Client: The target is 2-amino-4-hydroxy-6-hydroxymethyldihydropteridine diphosphokinase from Caldilineaceae.

Target sequence: MATALILAGSNVDRERNLPAALDALRRLPGLRVQAVSAIHDTPAIGPDGRPSGQPNFHNVALRVETELGYQQLRQRLREVEARLGRVRTEDKFAPRPIDLDIVWYAPDDGGPPVVDPDLARYAHVVLPLAEIAPDWQDPTTGHSLQELAARFRPTARPAG

Starting minibinder: EVFYAASAEDREERRIRVLQNLYLKEQLLDEPLSEDEVRVALKELGASSSSSSSSSSYSLDFESNGRKYRFILEKDSSGNFRLRQEEV

Here is the predicted structure of the unmutated complex.
Amino acid sequence: MATALILAGSNVDRERNLPAALDALRRLPGLRVQAVSAIHDTPAIGPDGRPSGQPNFHNVALRVETELGYQQLRQRLREVEARLGRVRTEDKFAPRPIDLDIVWYAPDDGGPPVVDPDLARYAHVVLPLAEIAPDWQDPTTGHSLQELAARFRPTARPAG
Amino acid sequence: EVFYAASAEDREERRIRVLQNLYLKEQLLDEPLSEDEVRVALKELGASSSSSSSSSSYSLDFESNGRKYRFILEKDSSGNFRLRQEEV
């Protein structure tokens, strides 16, 4: 079975939409959830790069095993998004009932993984992914997810 | 130990996120909460002024985006704690 890291995000009725989307994912034939991250709370960003005033996102990462190919899995995620009322518009900054993205797809045939090349740029992607796949090495940067996550966290004082 | 955050976060919002995370893990993994997870849930439920308890259950009400929700932690017939979220 292939392994994938999926990022689920919501900033509209997130206490309802996020669980509903994750339940829909759990019920997909040929997909098994193996791990789930903590919920990460992040500001919604407007077109000017500043906080938009929209509700914060809750983001959760899932590690899954799947019999689906990358494109099949992507299509199933699009179907879940559509069922939960996501409308694809030109406004990239509109509120989103649910966003489901494949960030990493590792095929079971030994082929190279399909990894979002911009993964390392975003704390809301790296931090939850590092919780469920800390030792996985990002092919773009050569660093593990745990190493990338350390770049976004303030330095903590050692416990005494 | 001193930790720095990018922004201040409401203790109640953090508490709700912790409880929702435990709920999602139980829902997605179809496993009862571990002893440590129950301890965390009880700590968060006991710390909230909007929580309540009975001999067999603990609950906490909260609002988000104009909707009311309730977390409920209770023992099932097998003695395992289960955490659920419902819209009120």
């Amino acid at each position: 079975m292939a392994t994938a890291l999926i990022l689920a995000g919501s900033n509209v009725d997130r206490e309802r939409n996020l669980p509903a989307a994750l339940d829909a994912l759990r019920r997909l034939p040929g997909l098994r959830v193996q791990a789930v991250s903590a919920i990460h709370d992040t500001p919604a960003i407007g077109p000017d790069g500043r906080p938009s005033g929209q509700p914060n996102f809750h983001n959760v990462a899932l590690r899954v095993e799947t019999e689906l190919g990358y494109q099949q899995l992507r299509q199933r995620l699009r179907e879940v998004e559509a069922r939960l009322g996501r409308v694809r518009t030109e406004d990239k900054f509109a509120p989103r009932p649910i966003d489901l993205d494949i960030v990493w797809y590792a095929p079971d045939d030994g082929g190279p993984p399909v990894v979002d090349p911009d993964l390392a740029r975003y704390a809301h992607v790296v931090l939850p992914l590092a919780e469920i796949a800390p030792d996985w090495q990002d092919p773009t940067t050569g660093h593990s997810l745990q190493e990338l996550a350390a770049r976004f966290r303030p330095t903590a004082r050692p416990a005494g | 130990e001193v930790f720095y955050a990018a922004s201040a976060e409401d203790r109640e919002e953090r508490r709700i996120r912790v409880l929702q995370n435990l709920y999602l893990k139980e829902q997605l993994l179809d496993e009862p909460l571990s002893e440590d997870e129950v301890r965390v849930a009880l700590k968060e439920l006991g710390a909230s002024s909007s929580s309540s308890s009975s001999s067999s259950s603990y609950s906490l009400d909260f609002e988000s985006n104009g909707r009311k929700y309730r977390f409920i932690l209770e023992k099932d017939s097998s003695g395992n704690f289960r955490l659920r979220q419902e819209e009120v």

Consultant: Every structure and outcome here is computed rather than measured.

Client: Binder Gln27, in the first helix, hydrogen-bonds through its backbone to target Arg26. What does Gln27→Met do to predicted binding?

Consultant: It becomes stronger. Methionine keeps that bond and lies against target Pro19, Leu22, Asp23 and Arg26, suggesting that a flexible nonpolar chain suits this patch. Met27 enters the working design.

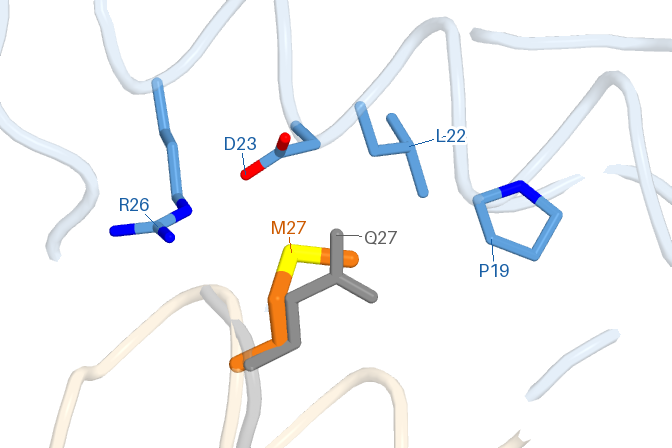
Gln27→Met beside target Pro19, Leu22, Asp23 and Arg26, with the old side chain gray, the new orange and target residues blue. Only one of the repeated predictions is pictured each time, with dashes for its possible hydrogen bonds; only those that persist from model to model count as bonds in the text.

Client: Binder Leu29 touches target Val33 and Gln34. True or false: Leu29→Glu boosts predicted affinity.

Consultant: False; it falls sharply, so leucine stays. Glutamate instead reaches target Ala35 and the Val36 backbone, probably a poor exchange for hydrophobic packing.

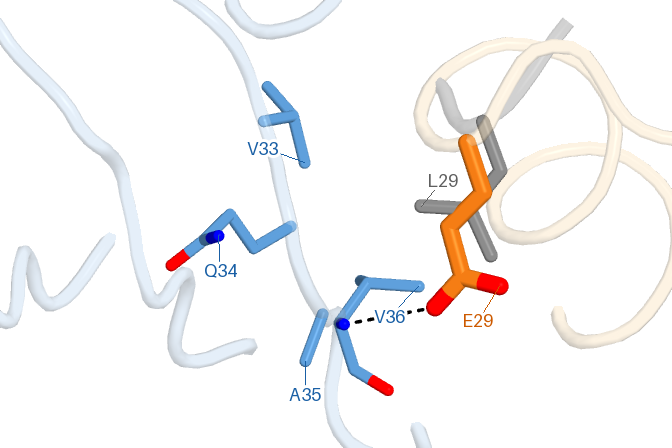
Leu29→Glu beside target Val33, Gln34, Ala35 and Val36.

Client: Binder Met27 covers target Pro19, Leu22, Asp23 and Arg26. Is my colleague right to expect poorer binding from Met27→Tyr?

Consultant: Yes, it is predicted to weaken. Tyrosine hydrogen-bonds to target Asp23 but leaves Pro19 and Leu22, and the binder shifts, perhaps to accommodate the ring. Met27 stays.

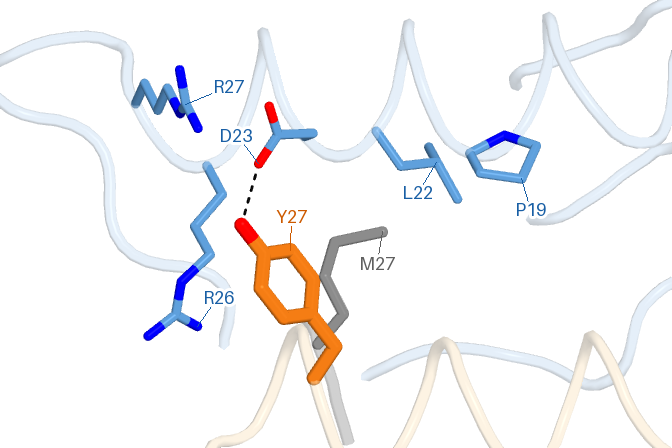
Met27→Tyr beside target Pro19, Leu22, Asp23 and Arg26.

Client: Binder Gln85, on the third strand, hydrogen-bonds to the backbone of target Glu15. Up, down or flat after Gln85→Phe?

Consultant: Predicted binding goes up. The ring rests against Glu15, and that packing may be worth more than the lost bond. Phe85 joins the working design.

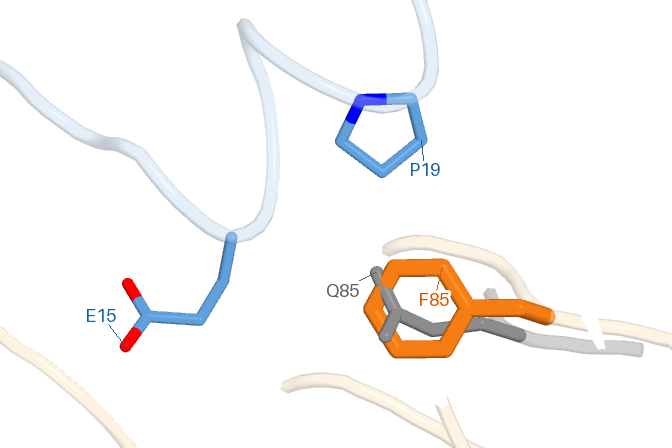
Gln85→Phe near target Glu15 and Pro19.

Client: Binder Lys25 touches target Val36 from the first helix. Suppose Lys25→Gln is introduced?

Consultant: Expect little change in binding. Glutamine also touches Val36, so the charge seems unimportant. Lys25 stays.

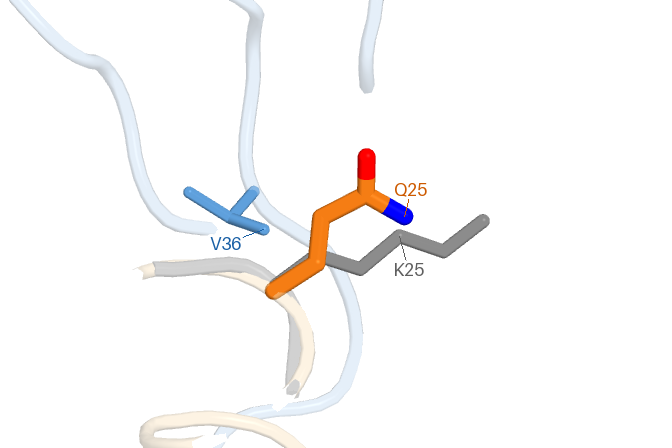
Lys25→Gln beside target Val36.

Client: Binder Met27 now contacts target Leu22, Asp23 and Arg26. Is Met27→Leu favourable?

Consultant: It is predicted to be neutral. Leucine keeps the backbone bond but packs only against Asp23, so nonpolar, non-aromatic character may matter more than methionine's particular contacts. Met27 remains.

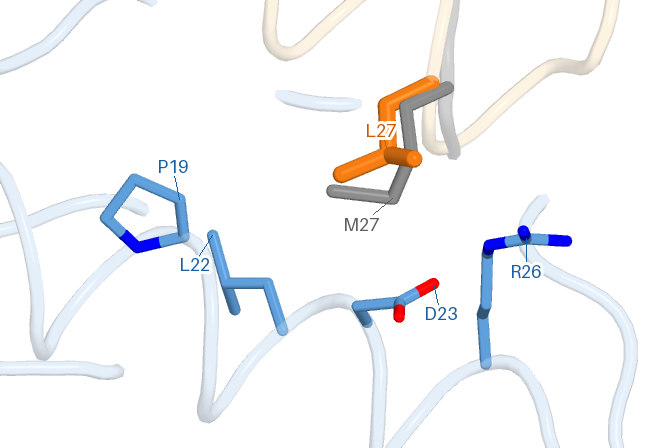
Met27→Leu beside target Pro19, Leu22, Asp23 and Arg26.

Client: Binder Gln20, in the first helix, rests on target Ile39. What consequence does Gln20→His have?

Consultant: Modelled binding weakens, so Gln20 stays. Histidine adds contacts with target Glu15 and Pro19, but binder Asn21 switches backbone partners and binder Met27 leaves target Leu22. The ring may unsettle the helix's fit.

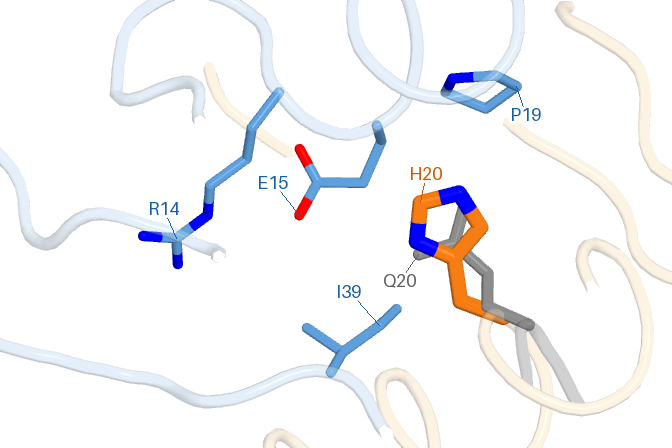
Gln20→His among target Arg14, Glu15, Pro19 and Ile39.

Client: Binder Leu24 sits against target Pro19, Leu22 and Ile39. True or false: Leu24→Trp raises predicted affinity.

Consultant: False; it drops steeply, and the variant cannot be placed reliably. Tryptophan is probably too large for this hydrophobic site. Leu24 stays.

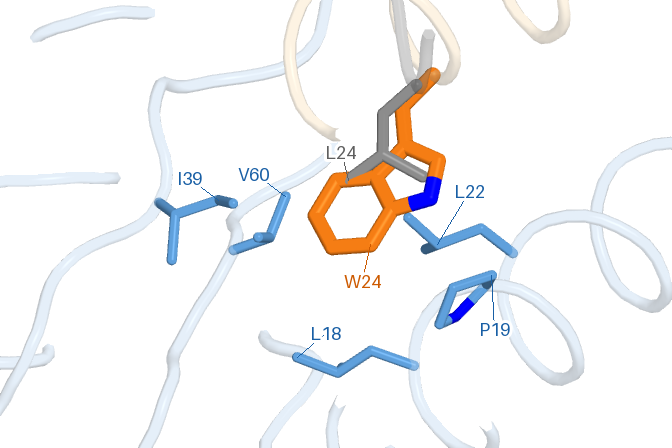
Leu24→Trp among target Leu18, Pro19, Leu22, Ile39 and Val60.

Client: Binder Leu28 contacts target Leu22, Arg26, Val33 and Val36; binder Leu29 meets target Val33 and Gln34; binder loop residue Asn65 grazes target Asp13. My colleague expects Leu28→Gln/Leu29→Glu/Asn65→Ser to bind more poorly. Do you agree?

Consultant: Yes, predicted binding is far weaker, with no dependable arrangement, and none is kept. Making both leucines polar is a plausible cause, though only Leu29→Glu has shown its harm alone.

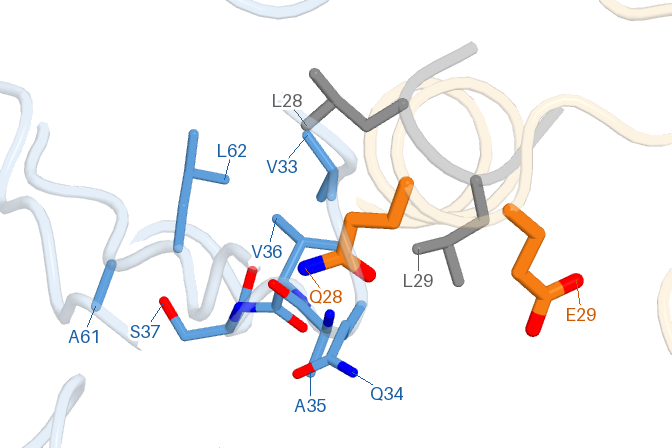
Leu28→Gln/Leu29→Glu overlaid on the earlier design's pose, near target Val33, Gln34, Ala35 and Val36.

Client: Binder Glu87, on the third strand, forms a salt bridge with target Arg16. Up, down or flat after Glu87→Val?

Consultant: Flat, in the prediction. Valine makes no lasting target contact, so the bridge looks dispensable. The working design still keeps Glu87.

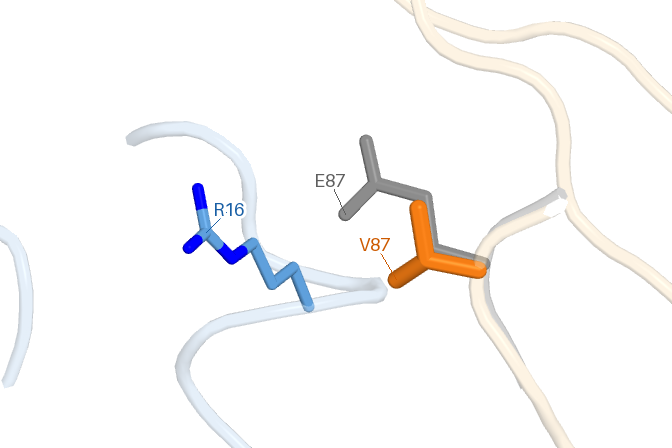
Glu87→Val near target Arg16.

Client: Binder Leu24 touches target Pro19, Leu22 and Ile39, binder Lys25 touches target Val36, and binder Ser64 hydrogen-bonds to target Glu15. What would happen with Leu24→Ile/Lys25→Leu/Ser64→Leu?

Consultant: Binding is expected to weaken greatly, and no trustworthy complex emerges. Isoleucine's branching near the backbone may fit badly, and leucine cannot replace serine's hydrogen bond, but the effects cannot be separated. All are dropped.

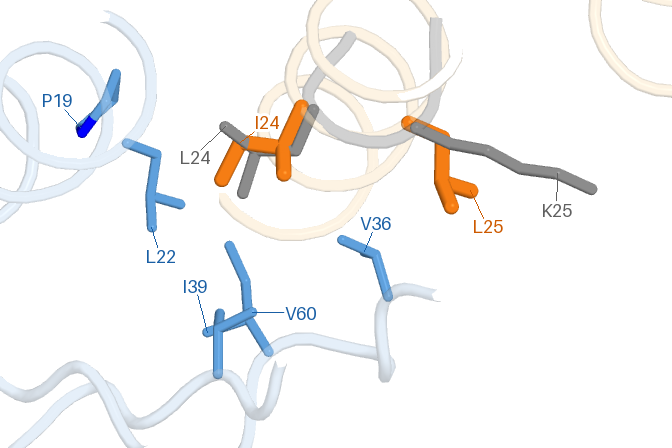
Leu24→Ile/Lys25→Leu near target Pro19, Leu22, Val36 and Ile39.

Client: Binder Leu28 nestles among target Leu22, Arg26, Val33 and Val36. Is Leu28→Glu favourable?

Consultant: No, it is predicted to be very unfavourable, leaving the binder's placement uncertain. Burying a charge among mostly nonpolar side chains is probably costly, even near an arginine. Leu28 stays.

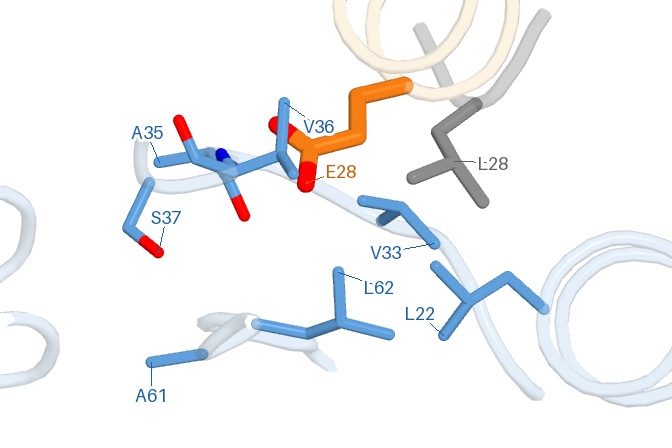
Leu28→Glu overlaid on the earlier design's pose, near target Leu22, Val33 and Val36.

Client: Binder Phe62, on the first strand, lies against target Glu15. What consequence does Phe62→Tyr have?

Consultant: Essentially none for predicted binding. Tyrosine makes the same contact, so its hydroxyl apparently adds little. Phe62 stays.

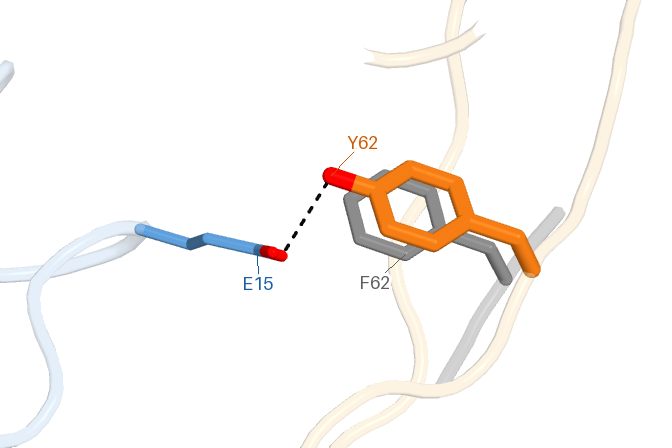
Phe62→Tyr beside target Glu15.

Client: Binder Asn21 touches target Ala38 and hydrogen-bonds to the Ile39 backbone. Binder Asp30, in a loop, and Glu44, in the second helix, have no stable target partner. True or false: Asn21→Ser/Asp30→Glu/Glu44→Ile boosts predicted affinity.

Consultant: True, it rises, and all three enter the working design. Serine preserves asparagine's contacts, while Glu30 forms a salt bridge with target Arg26. Glutamate's longer reach may help, but no substitution can be credited alone.

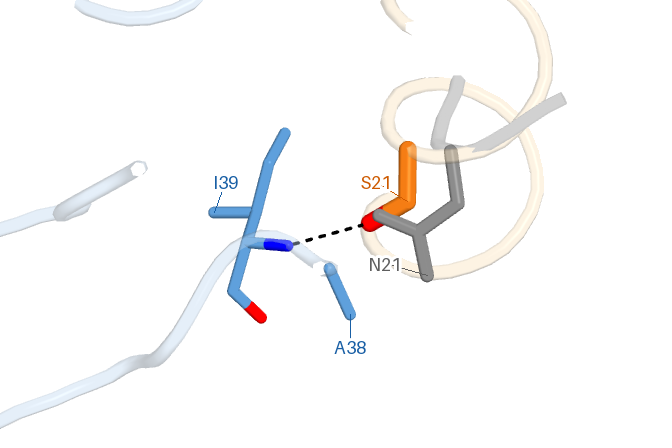
Asn21→Ser beside target Ala38 and Ile39.

Client: Binder Ala5 sits in a loop without steady target contact. Does Ala5→Gly weaken binding, as my colleague expects?

Consultant: No, predicted binding is comparable. Glycine also finds no partner, which probably explains the tolerance, although some contacts elsewhere lapse. Ala5 stays.

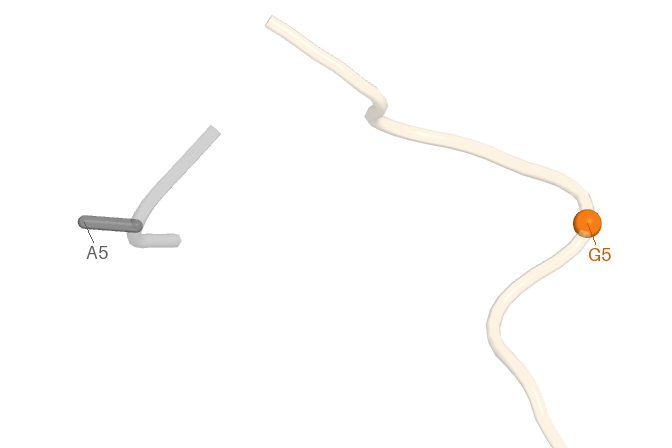
Ala5→Gly with the old binder overlaid on the new pose and no target residue close enough to draw.

Client: Binder Gln20 now touches target Pro19 and Ile39 and bonds to the Glu15 backbone; binder loop residues Val2 and Glu31 lack lasting contacts. Up, down or flat after Val2→Ile/Gln20→Ile/Glu31→Arg?

Consultant: Computed binding is flat, so none is kept. Ile20 packs against target Glu15 and Ile39, perhaps offsetting the lost bond, while the loop positions remain unengaged.

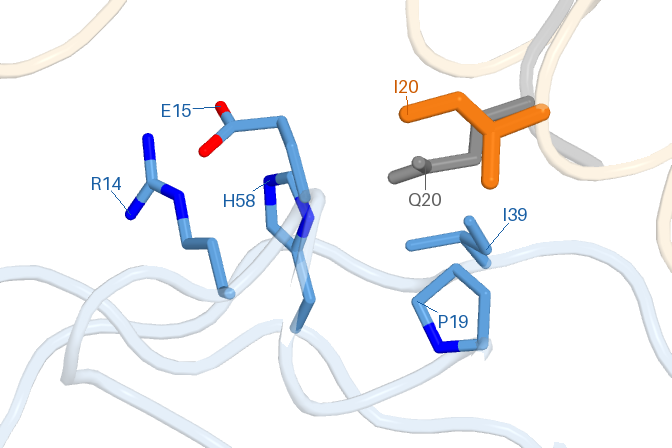
Gln20→Ile near target Glu15, Pro19 and Ile39.

Client: Binder Leu29 touches target Val33, Gln34 and Val36; binder Tyr69, on the second strand, meets target Glu15 and Arg16; binder Glu87 pairs with that arginine. Suppose Leu29→Ile/Tyr69→Glu/Glu87→Tyr is introduced?

Consultant: Predicted binding weakens greatly, and the variant is set aside. The binder shifts: Ile29 meets target Val33, Gln34 and Ala35, while binder Glu69 loses contact and Tyr87 only brushes target Arg16. Trading a ring for an acid near target Glu15 may hurt, but that substitution is not isolated.

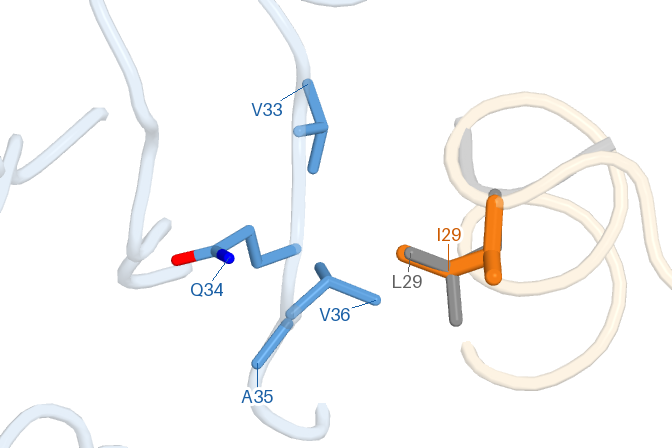
Leu29→Ile beside target Val33, Gln34, Ala35 and Val36.

Client: Which design is best overall?

Consultant: The one carrying Asn21→Ser/Gln27→Met/Asp30→Glu/Glu44→Ile/Gln85→Phe. It is predicted to bind far better than the start, with a confidently modelled interface.

Final sequence: EVFYAASAEDREERRIRVLQSLYLKEMLLEEPLSEDEVRVALKILGASSSSSSSSSSYSLDFESNGRKYRFILEKDSSGNFRLRFEEV

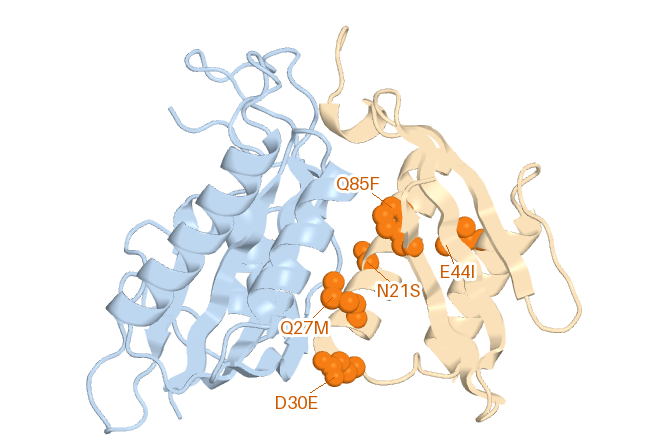
The final complex, with the target pale blue, the binder pale orange and side chains that differ from the start as orange spheres.

Client: What does this target want from a binder?

Consultant: The predictions favour a helix presenting Leu24, Leu28 and Leu29 to the hydrophobic surface of target Pro19, Leu22, Val33, Val36 and Ile39, with methionine or leucine at binder position 27. Around this core, binder Ser21 bonds to the target backbone and binder Glu30 pairs with target Arg26, though their benefit is seen only together with binder Ile44. On the binder's strands, aromatic residues at 62, 69 and 85 cover target Glu15, whereas the salt bridge from binder Glu87 appears optional.

They argue against acids at binder positions 28 and 29 and tryptophan at 24, and less strongly against tyrosine at 27 and histidine at 20. Well-fitting nonpolar contact seems to matter more here than an extra hydrogen bond.